Interviewer: The starting design is a nanobody against the Escherichia coli transposon Tn10 TetD protein.

Nanobody: EVQLVESGGGLVQPGGSLTLSCAASGFTFSDYIMAWYRQAPGKKRELVAFIMFMGSTAYMDSVKGRFTISRDNAKNSVYLQMNSLRAEDTAVYYCAALRYGREVLSWGQGTLVTVSS

Target: MYIEQHSRYQNKANNIQLEYDDRQFHTTVIKDVLLWIEHNLDQSLLLDDVANKAGYTKWYFQRLFKKVTGVTLASYIRARRLTKAAVELRLTKKTILEIALKYQFDSQQSFTRRFKYIFKVTPSYYRRNKLWELEAMH

Predicted starting complex, target first:
């Protein structure tokens, strides 16, 4: 740690020190945006709106988000929505259409296609085959 | 009108503790990043800590582990708990509301913290 900080001071221009501080700020912004996304998965989360909330242009935000998280914003949101939907399939009696629309999928068909891609089974099959049901009785 | 009012500064011995408070009005507090800055005599104003609207925090290295920033959106207030105070922490401390990208919307008047034997 001391060697890294000393090296940055001795071997780097002032712009690199400012960039390091900017990375901490930008990383913290992305972490906070992830928390906000998690609480808003059942609402519209358009890239423009999320980027504006974070205070960046659309293009810069997408780059920053991917740099910090490893995935695009759209892929992240979709994966989180599908995970929440899977929980609701197991814990509620809501129809598959109701769950699909809650999490902002355009149709049950679109939801089923994306759900199957991630979970390797249809939403109906997933609901019926609750392997964790005995474990969730805690 | 945007207002930020700091309080809680004072004289404290090295190793002591203080809690700074900042009361905010005139804007939607829960939508803003809140920060504490400090300015020692003859020095530039520097960022001490900030807290995002969902609660994520960051600190300057020299205060990590000693200072804790927190916010109470119901009271439109931000706090800085300062423990294990050192002489180099002596400064005027300012509350700030930031827009995204670290643009300062407003500054408070400041509260003086003096750490001295």
């Amino acid at each position: 740690m001391y060697i890294e900080q000393h090296s940055r001071y001795q071997n780097k221009a002032n712009n690199i020190q400012l960039e390091y501080d900017d990375r901490q700020f930008h990383t913290t912004v992305i972490k906070d945006v992830l928390l906000w996304i998690e609480h808003n998965l059942d609402q519209s989360l358009l890239l423009d709106d999320v980027a504006n909330k974070a205070g960046y242009t659309k293009w810069y935000f997408q780059r920053l988000f991917k740099k910090v998280t490893g995935v695009t914003l759209a892929s992240y949101i979709r994966a989180r929505r599908l995970t929440k939907a899977a929980v609701e399939l197991r814990l509620t009696k809501k129809t598959i259409l109701e769950i699909a629309l809650k999490y902002q999928f355009d149709s049950q068909q679109s939801f089923t296609r994306r759900f199957k891609y991630i979970f390797k089974v249809t939403p109906s099959y997933y609901r019926r085959n609750k392997l964790w049901e005995l474990e969730a009785m805690h | 009108e945007v207002q930020l009012v700091e309080s809680g500064g004072g004289l404290v011995q090295p190793g002591g503790s203080l809690t700074l408070s900042c009361a905010a009005s005139g804007f939607t507090f829960s939508d803003y990043i809140m920060a504490w800055y400090r300015q020692a005599p003859g020095k530039k104003r520097e960022l001490v800590a900030f807290i995002m609207f969902m609660g994520s925090t960051a600190y300057m290295d020299s205060v990590k582990g000693r200072f804790t920033i927190s916010r109470d959106n119901a009271k439109n207030s931000v706090y800085l708990q300062m423990n294990s105070l050192r002489a180099e922490d002596t400064a005027v401390y300012y509350c700030a509301a930031l827009r995204y990208g670290r643009e300062v919307l407003s500054w408070g008047q400041g509260t003086l913290v003096t750490v001295s034997s």

How does it sit?

Designer: Every structure and binding outcome here is computed, not measured. Numbering is sequential along each chain, not by antibody convention. The binder's CDR2 loop lies against a target helix, hydrogen bonding to its Asp32, while CDR3 reaches target Asp22, Phe25 and Gly55. This design is the current lead until a variant improves on it.

Interviewer: Binder Arg102 forms a salt bridge with target Asp22 and touches Phe25. Does Arg102Trp retain less affinity?

Designer: No, predicted affinity is about the same, so arginine stays. In a shifted pose, tryptophan meets target Ala13, Ile16, Phe25, Val29 and Gly55 and hydrogen bonds to Ala54's backbone, perhaps offsetting the lost salt bridge.

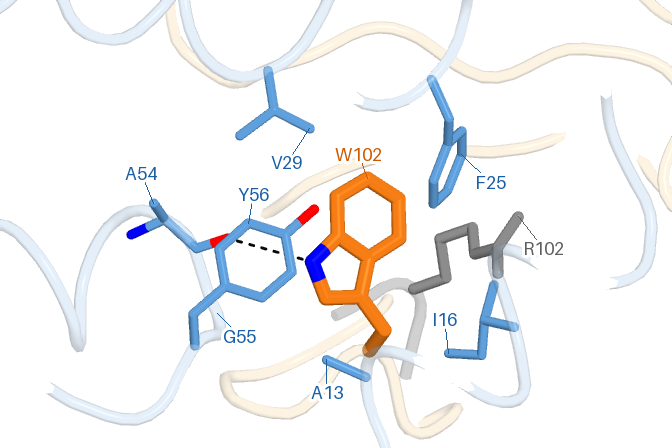
Arg102Trp, old side chain gray and new orange, with target residues including Ile16, Phe25 and Val29 in blue. Throughout, dashed lines are the polar contacts of just the one model drawn; the text follows the consensus of the predictions, so the two can differ.

Interviewer: Binder Phe53 touches target Trp36 and Lys53, and its backbone bonds to Asp32. Would Phe53Asn, with Arg102Ile at the salt bridge, strengthen binding?

Designer: No, predicted binding weakens, and both are dropped. No reliable pose emerges. Lost aromatic contact or lost charge pairing could be responsible, but the pair cannot tell us which.

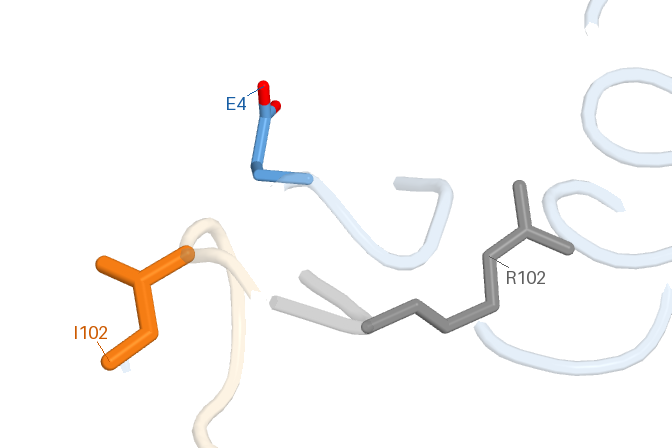
Arg102Ile with target Glu4, the old binder overlaid on the new pose.

Interviewer: Binder Tyr100 rests against target Gly55. Following Tyr100Ala, how does binding compare?

Designer: It is predicted to be comparable, so the current lead stands. The pose shifts, yet alanine still reaches target Gly55, suggesting the ring is dispensable.

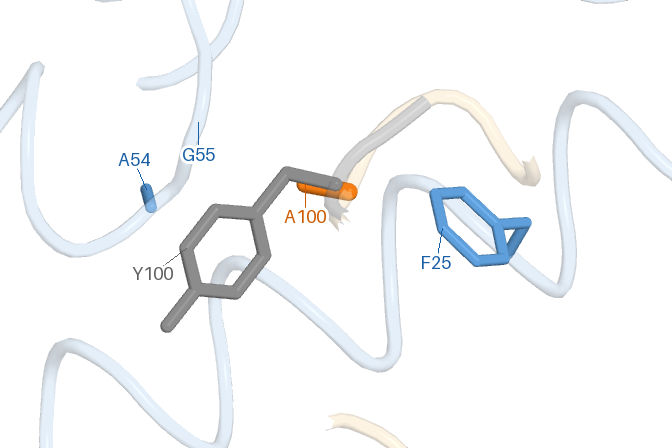
Tyr100Ala with target Phe25, Ala54 and Gly55, the old binder overlaid on the new pose.

Interviewer: Binder Met54 lies against target Asp32, Leu35, Trp36 and His39, with a backbone hydrogen bond to Asp32. Is Met54Thr likely to gain or lose affinity?

Designer: It is predicted to lose affinity, so methionine stays. The pose is uncertain, but short, branched threonine probably cannot span that largely hydrophobic patch.

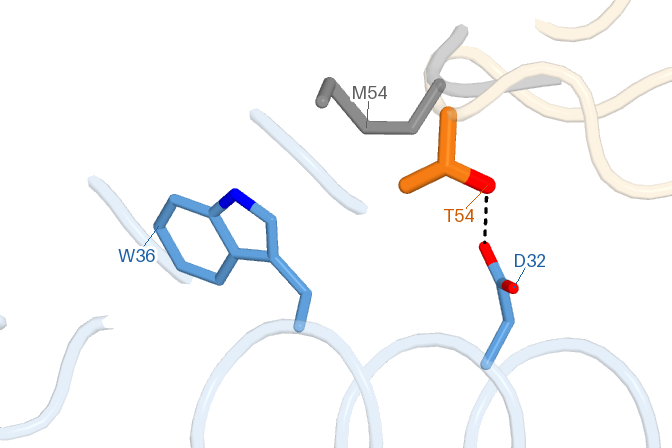
Met54Thr with target Asp32 and Trp36, the old binder overlaid on the new pose.

Interviewer: Binder Gly101 only grazes target Phe25. True or false: Gly101Tyr would favor binding.

Designer: True, in the prediction, and this becomes the current lead. The pose shifts, with tyrosine against target Phe25, His26 and Tyr56, while binder Arg102 leaves Phe25. The added contact may help, or simply replacing flexible glycine may steady the loop.

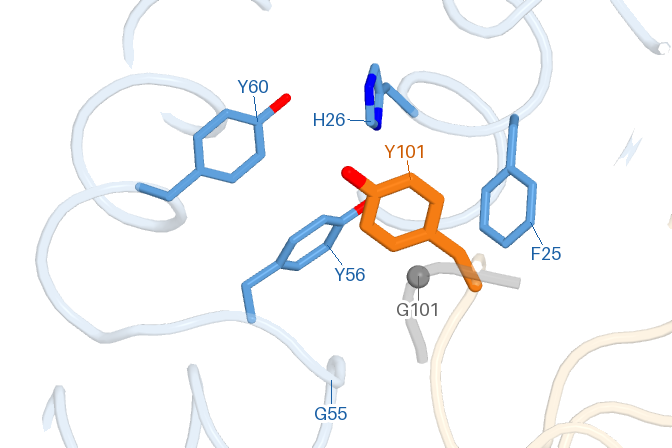
Gly101Tyr with target Phe25, His26 and Tyr56, the old binder overlaid on the new pose.

Interviewer: The binder's own Gly55 hydrogen bonds through its backbone to target Asp32. Is Gly55Arg worth synthesizing for tighter binding?

Designer: Probably not; predicted binding looks unchanged, and glycine stays. The bond survives a shift in pose, plausibly because it needs no particular side chain. Arginine forms no salt bridge with that aspartate.

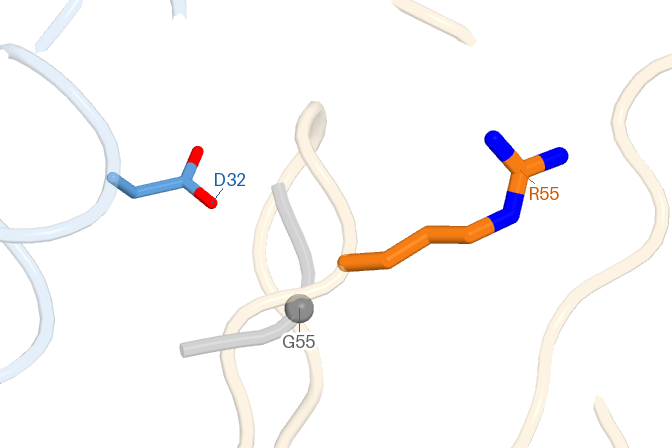
Binder edit Gly55Arg with target Asp32.

Interviewer: Binder Ala58 touches target Gln24, while binder Glu103 has no stable partner. Does Ala58Gly with Glu103Gln retain less affinity?

Designer: No, it is expected to retain about the same, and neither is kept. Glycine only brushes target Gln24, and the new glutamine remains unengaged. As the pose moves, binder Asp61 gains a salt bridge to target Arg8 but nears like-charged Glu4, and binder Tyr101 loses target Tyr56. These changes may cancel.

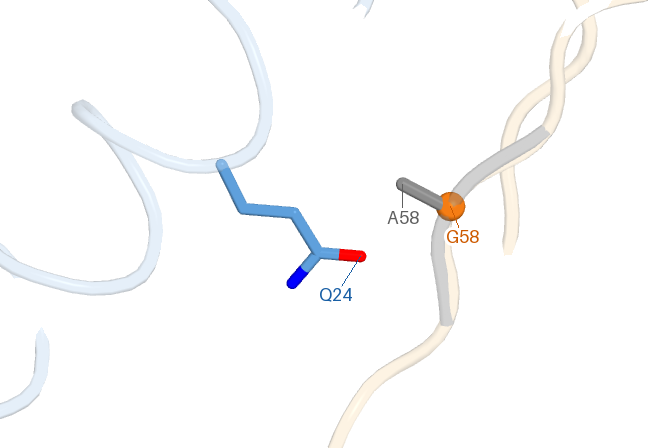
Ala58Gly with target Gln24, the old binder overlaid on the new pose.

Interviewer: Binder Thr57 skims target Thr28. If the binder carried Thr57Ser, plus Ala58Ser beside target Gln24, would binding get stronger?

Designer: No, modelled binding stays about the same, and the current lead stands. Binder Ser57 still skims that threonine, and Ser58 hydrogen bonds to target Gln24. The shifted pose costs binder Tyr101 its contacts with target His26 and Tyr56, possibly offsetting the new bond.

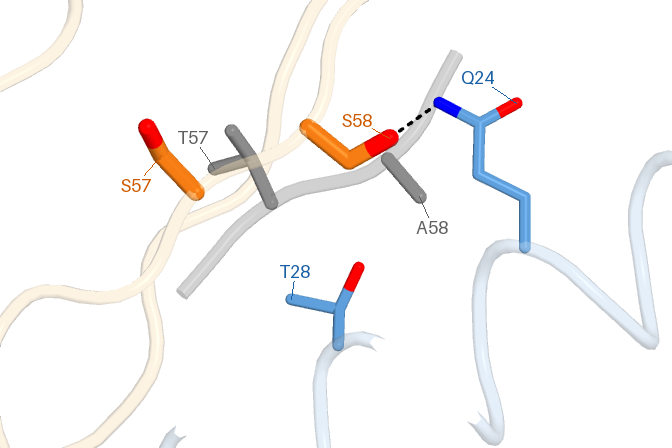
Thr57Ser and Ala58Ser with target Gln24 and Thr28.

Interviewer: Binder Ser56 hydrogen bonds to target Asp32 through both backbone and side chain. Following Ser56Tyr, how does the binder compare?

Designer: It is predicted to bind far worse, so serine stays. There is no dependable pose, but a bulky ring probably cannot fit where serine's small hydroxyl meets the carboxylate.

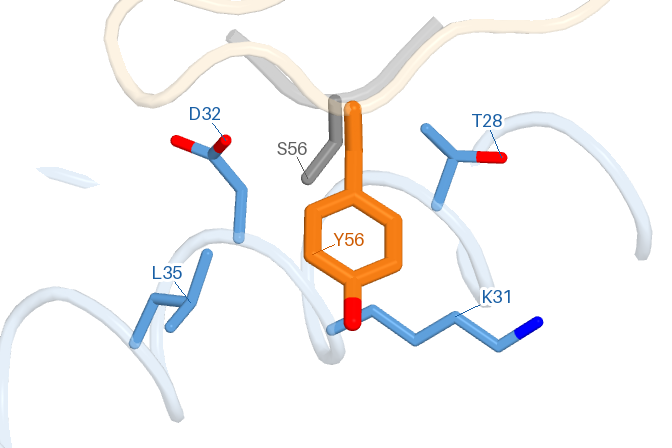
Ser56Tyr with target Thr28, Lys31, Asp32 and Leu35.

Interviewer: Binder Met54 still spans target Asp32, Leu35, Trp36 and His39. Assess Met54Thr now that the binder carries Tyr101: gain or loss?

Designer: A large predicted loss of affinity, so it is dropped. Again no trustworthy pose emerges. The CDR3 edit apparently cannot make up for threonine's shorter reach.

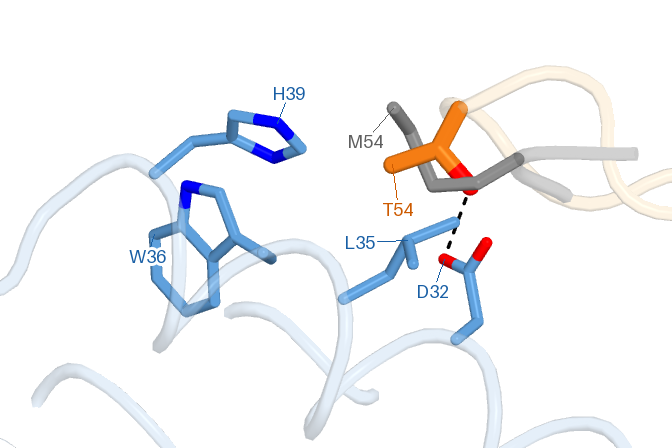
Met54Thr with target Asp32, Leu35, Trp36 and His39.

Interviewer: In the current lead, Arg102's contact is its salt bridge to target Asp22. True or false: Arg102Phe would favor binding.

Designer: False; it is predicted to disfavor binding strongly, and arginine stays. The pose is unresolved. Phenylalanine cannot pair with aspartate, and it lacks tryptophan's larger surface and hydrogen bond donor, which may have compensated earlier.

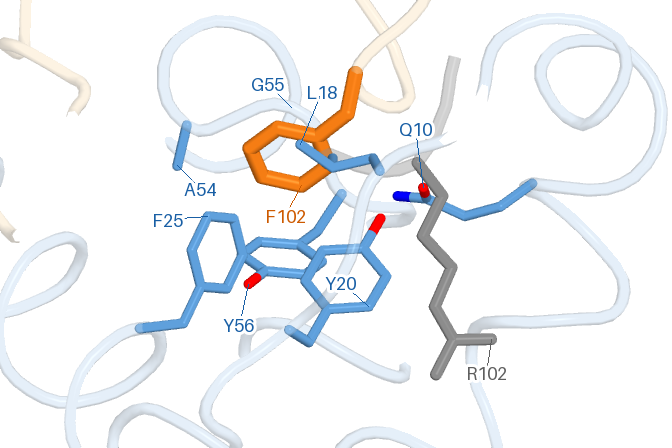
Arg102Phe with target residues including Leu18, Tyr20 and Phe25.

Interviewer: Binder Phe53 now rests on target Lys53, and binder Tyr100 on target Gly55. Is Phe53Pro with Tyr100Arg worth synthesizing for tighter binding?

Designer: Yes, likely worth it: predicted binding improves, and both edits enter the current lead. In the shifted pose, proline only grazes target Asp32 and arginine target Gly55, while binder Tyr101 loses target Tyr56, so the contacts don't explain the gain. Proline might stiffen CDR2, but neither edit can be credited alone.

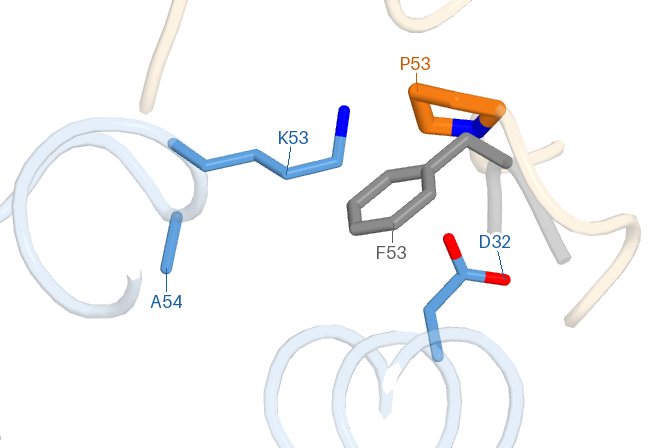
Phe53Pro with target Asp32, Lys53 and Ala54.

Interviewer: Binder Tyr101 now hydrogen bonds to target Asp22 and lies against Phe25 and His26. Does Tyr101Asn retain less affinity?

Designer: No, it is predicted to hold more, and becomes the current lead. Asparagine makes no lasting contact, but the binder resettles: its Arg45 meets target Ile16, its Phe50 meets target Tyr20, and its Arg100 hydrogen bonds to target Lys53's backbone. Position 101 may matter more for loop shape than for direct contact.

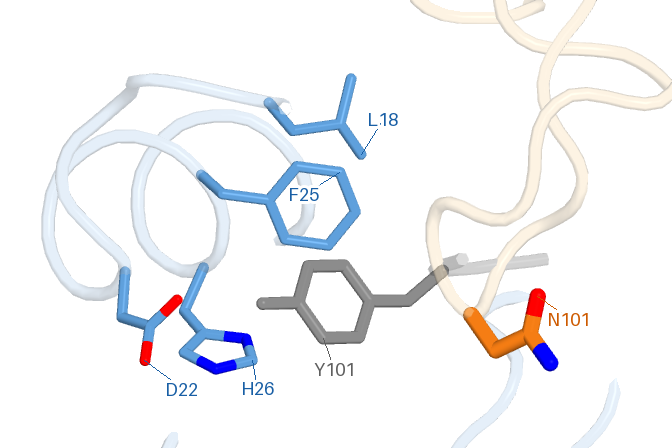
Tyr101Asn with target Leu18, Asp22, Phe25 and His26.

Interviewer: Binder Met54 keeps its contacts with target Asp32, Leu35, Trp36 and His39. If the binder carried Met54Asn, would binding get stronger?

Designer: No, predicted binding weakens sharply, and methionine stays. No convincing pose appears. Like threonine, asparagine is probably too short and polar for this patch.

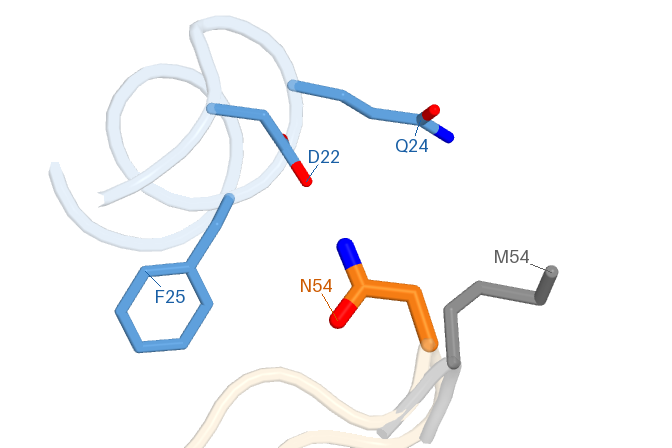
Met54Asn with target Asp22, Gln24 and Phe25, the old binder overlaid on the new pose.

Interviewer: Binder Arg102 now touches target Leu18 and Phe25 while pairing with Asp22. Following Arg102Phe in this setting, how does binding compare?

Designer: It is predicted to be far worse, so the edit is dropped. Phenylalanine keeps target Phe25 but loses Leu18 and the salt bridge. The pose shifts, and despite some new contacts, binder Ile33, Arg45 and Leu47 lose theirs with target Phe25, Ile16 and Tyr20, respectively. The charge pair probably helps orient the binder.

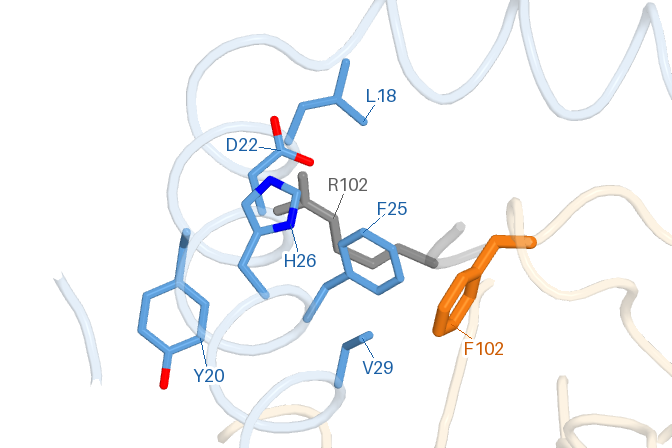
Arg102Phe with target residues including Leu18, Asp22 and Phe25.

Interviewer: Which design comes out best overall?

Designer: The one carrying Phe53Pro, Tyr100Arg and, by way of tyrosine, Gly101Asn. It is predicted to bind far better than the start, with moderate confidence in its interface.

Its sequence is: EVQLVESGGGLVQPGGSLTLSCAASGFTFSDYIMAWYRQAPGKKRELVAFIMPMGSTAYMDSVKGRFTISRDNAKNSVYLQMNSLRAEDTAVYYCAALRRNREVLSWGQGTLVTVSS

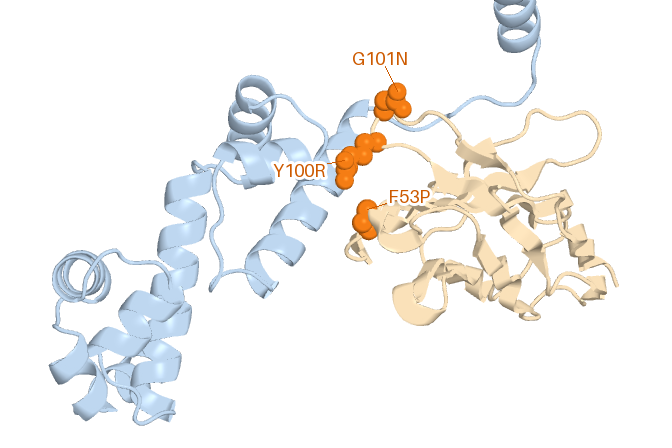
The final complex, target pale blue and binder pale orange, with side chains that differ from the start as orange spheres.

Interviewer: What does this target want from a binder?

Designer: The predictions favor a CDR2 whose backbone at positions 54 to 56 hydrogen bonds to target Asp32, with a small hydroxyl side chain at 56 and long, hydrophobic methionine at 54 reaching target Leu35, Trp36 and His39. Binder Ile33, Phe50 and Met52 add nonpolar contact along target Phe25 to Val29, and the framework meets target Ile16 and Tyr20, though no edit probes those binder residues.

In CDR3, they favor arginine at 102, paired with target Asp22, and asparagine at 101 over a contact-rich tyrosine. Binder Arg100, which bonds to the target backbone, is favored together with Pro53. The edits at binder positions 55, 57, 58 and 103 bring no predicted gain.

They argue against short polar residues at 54, a bulky ring at 56, and phenylalanine at 102, where even tryptophan, with its broader contacts, only matches arginine in the starting design.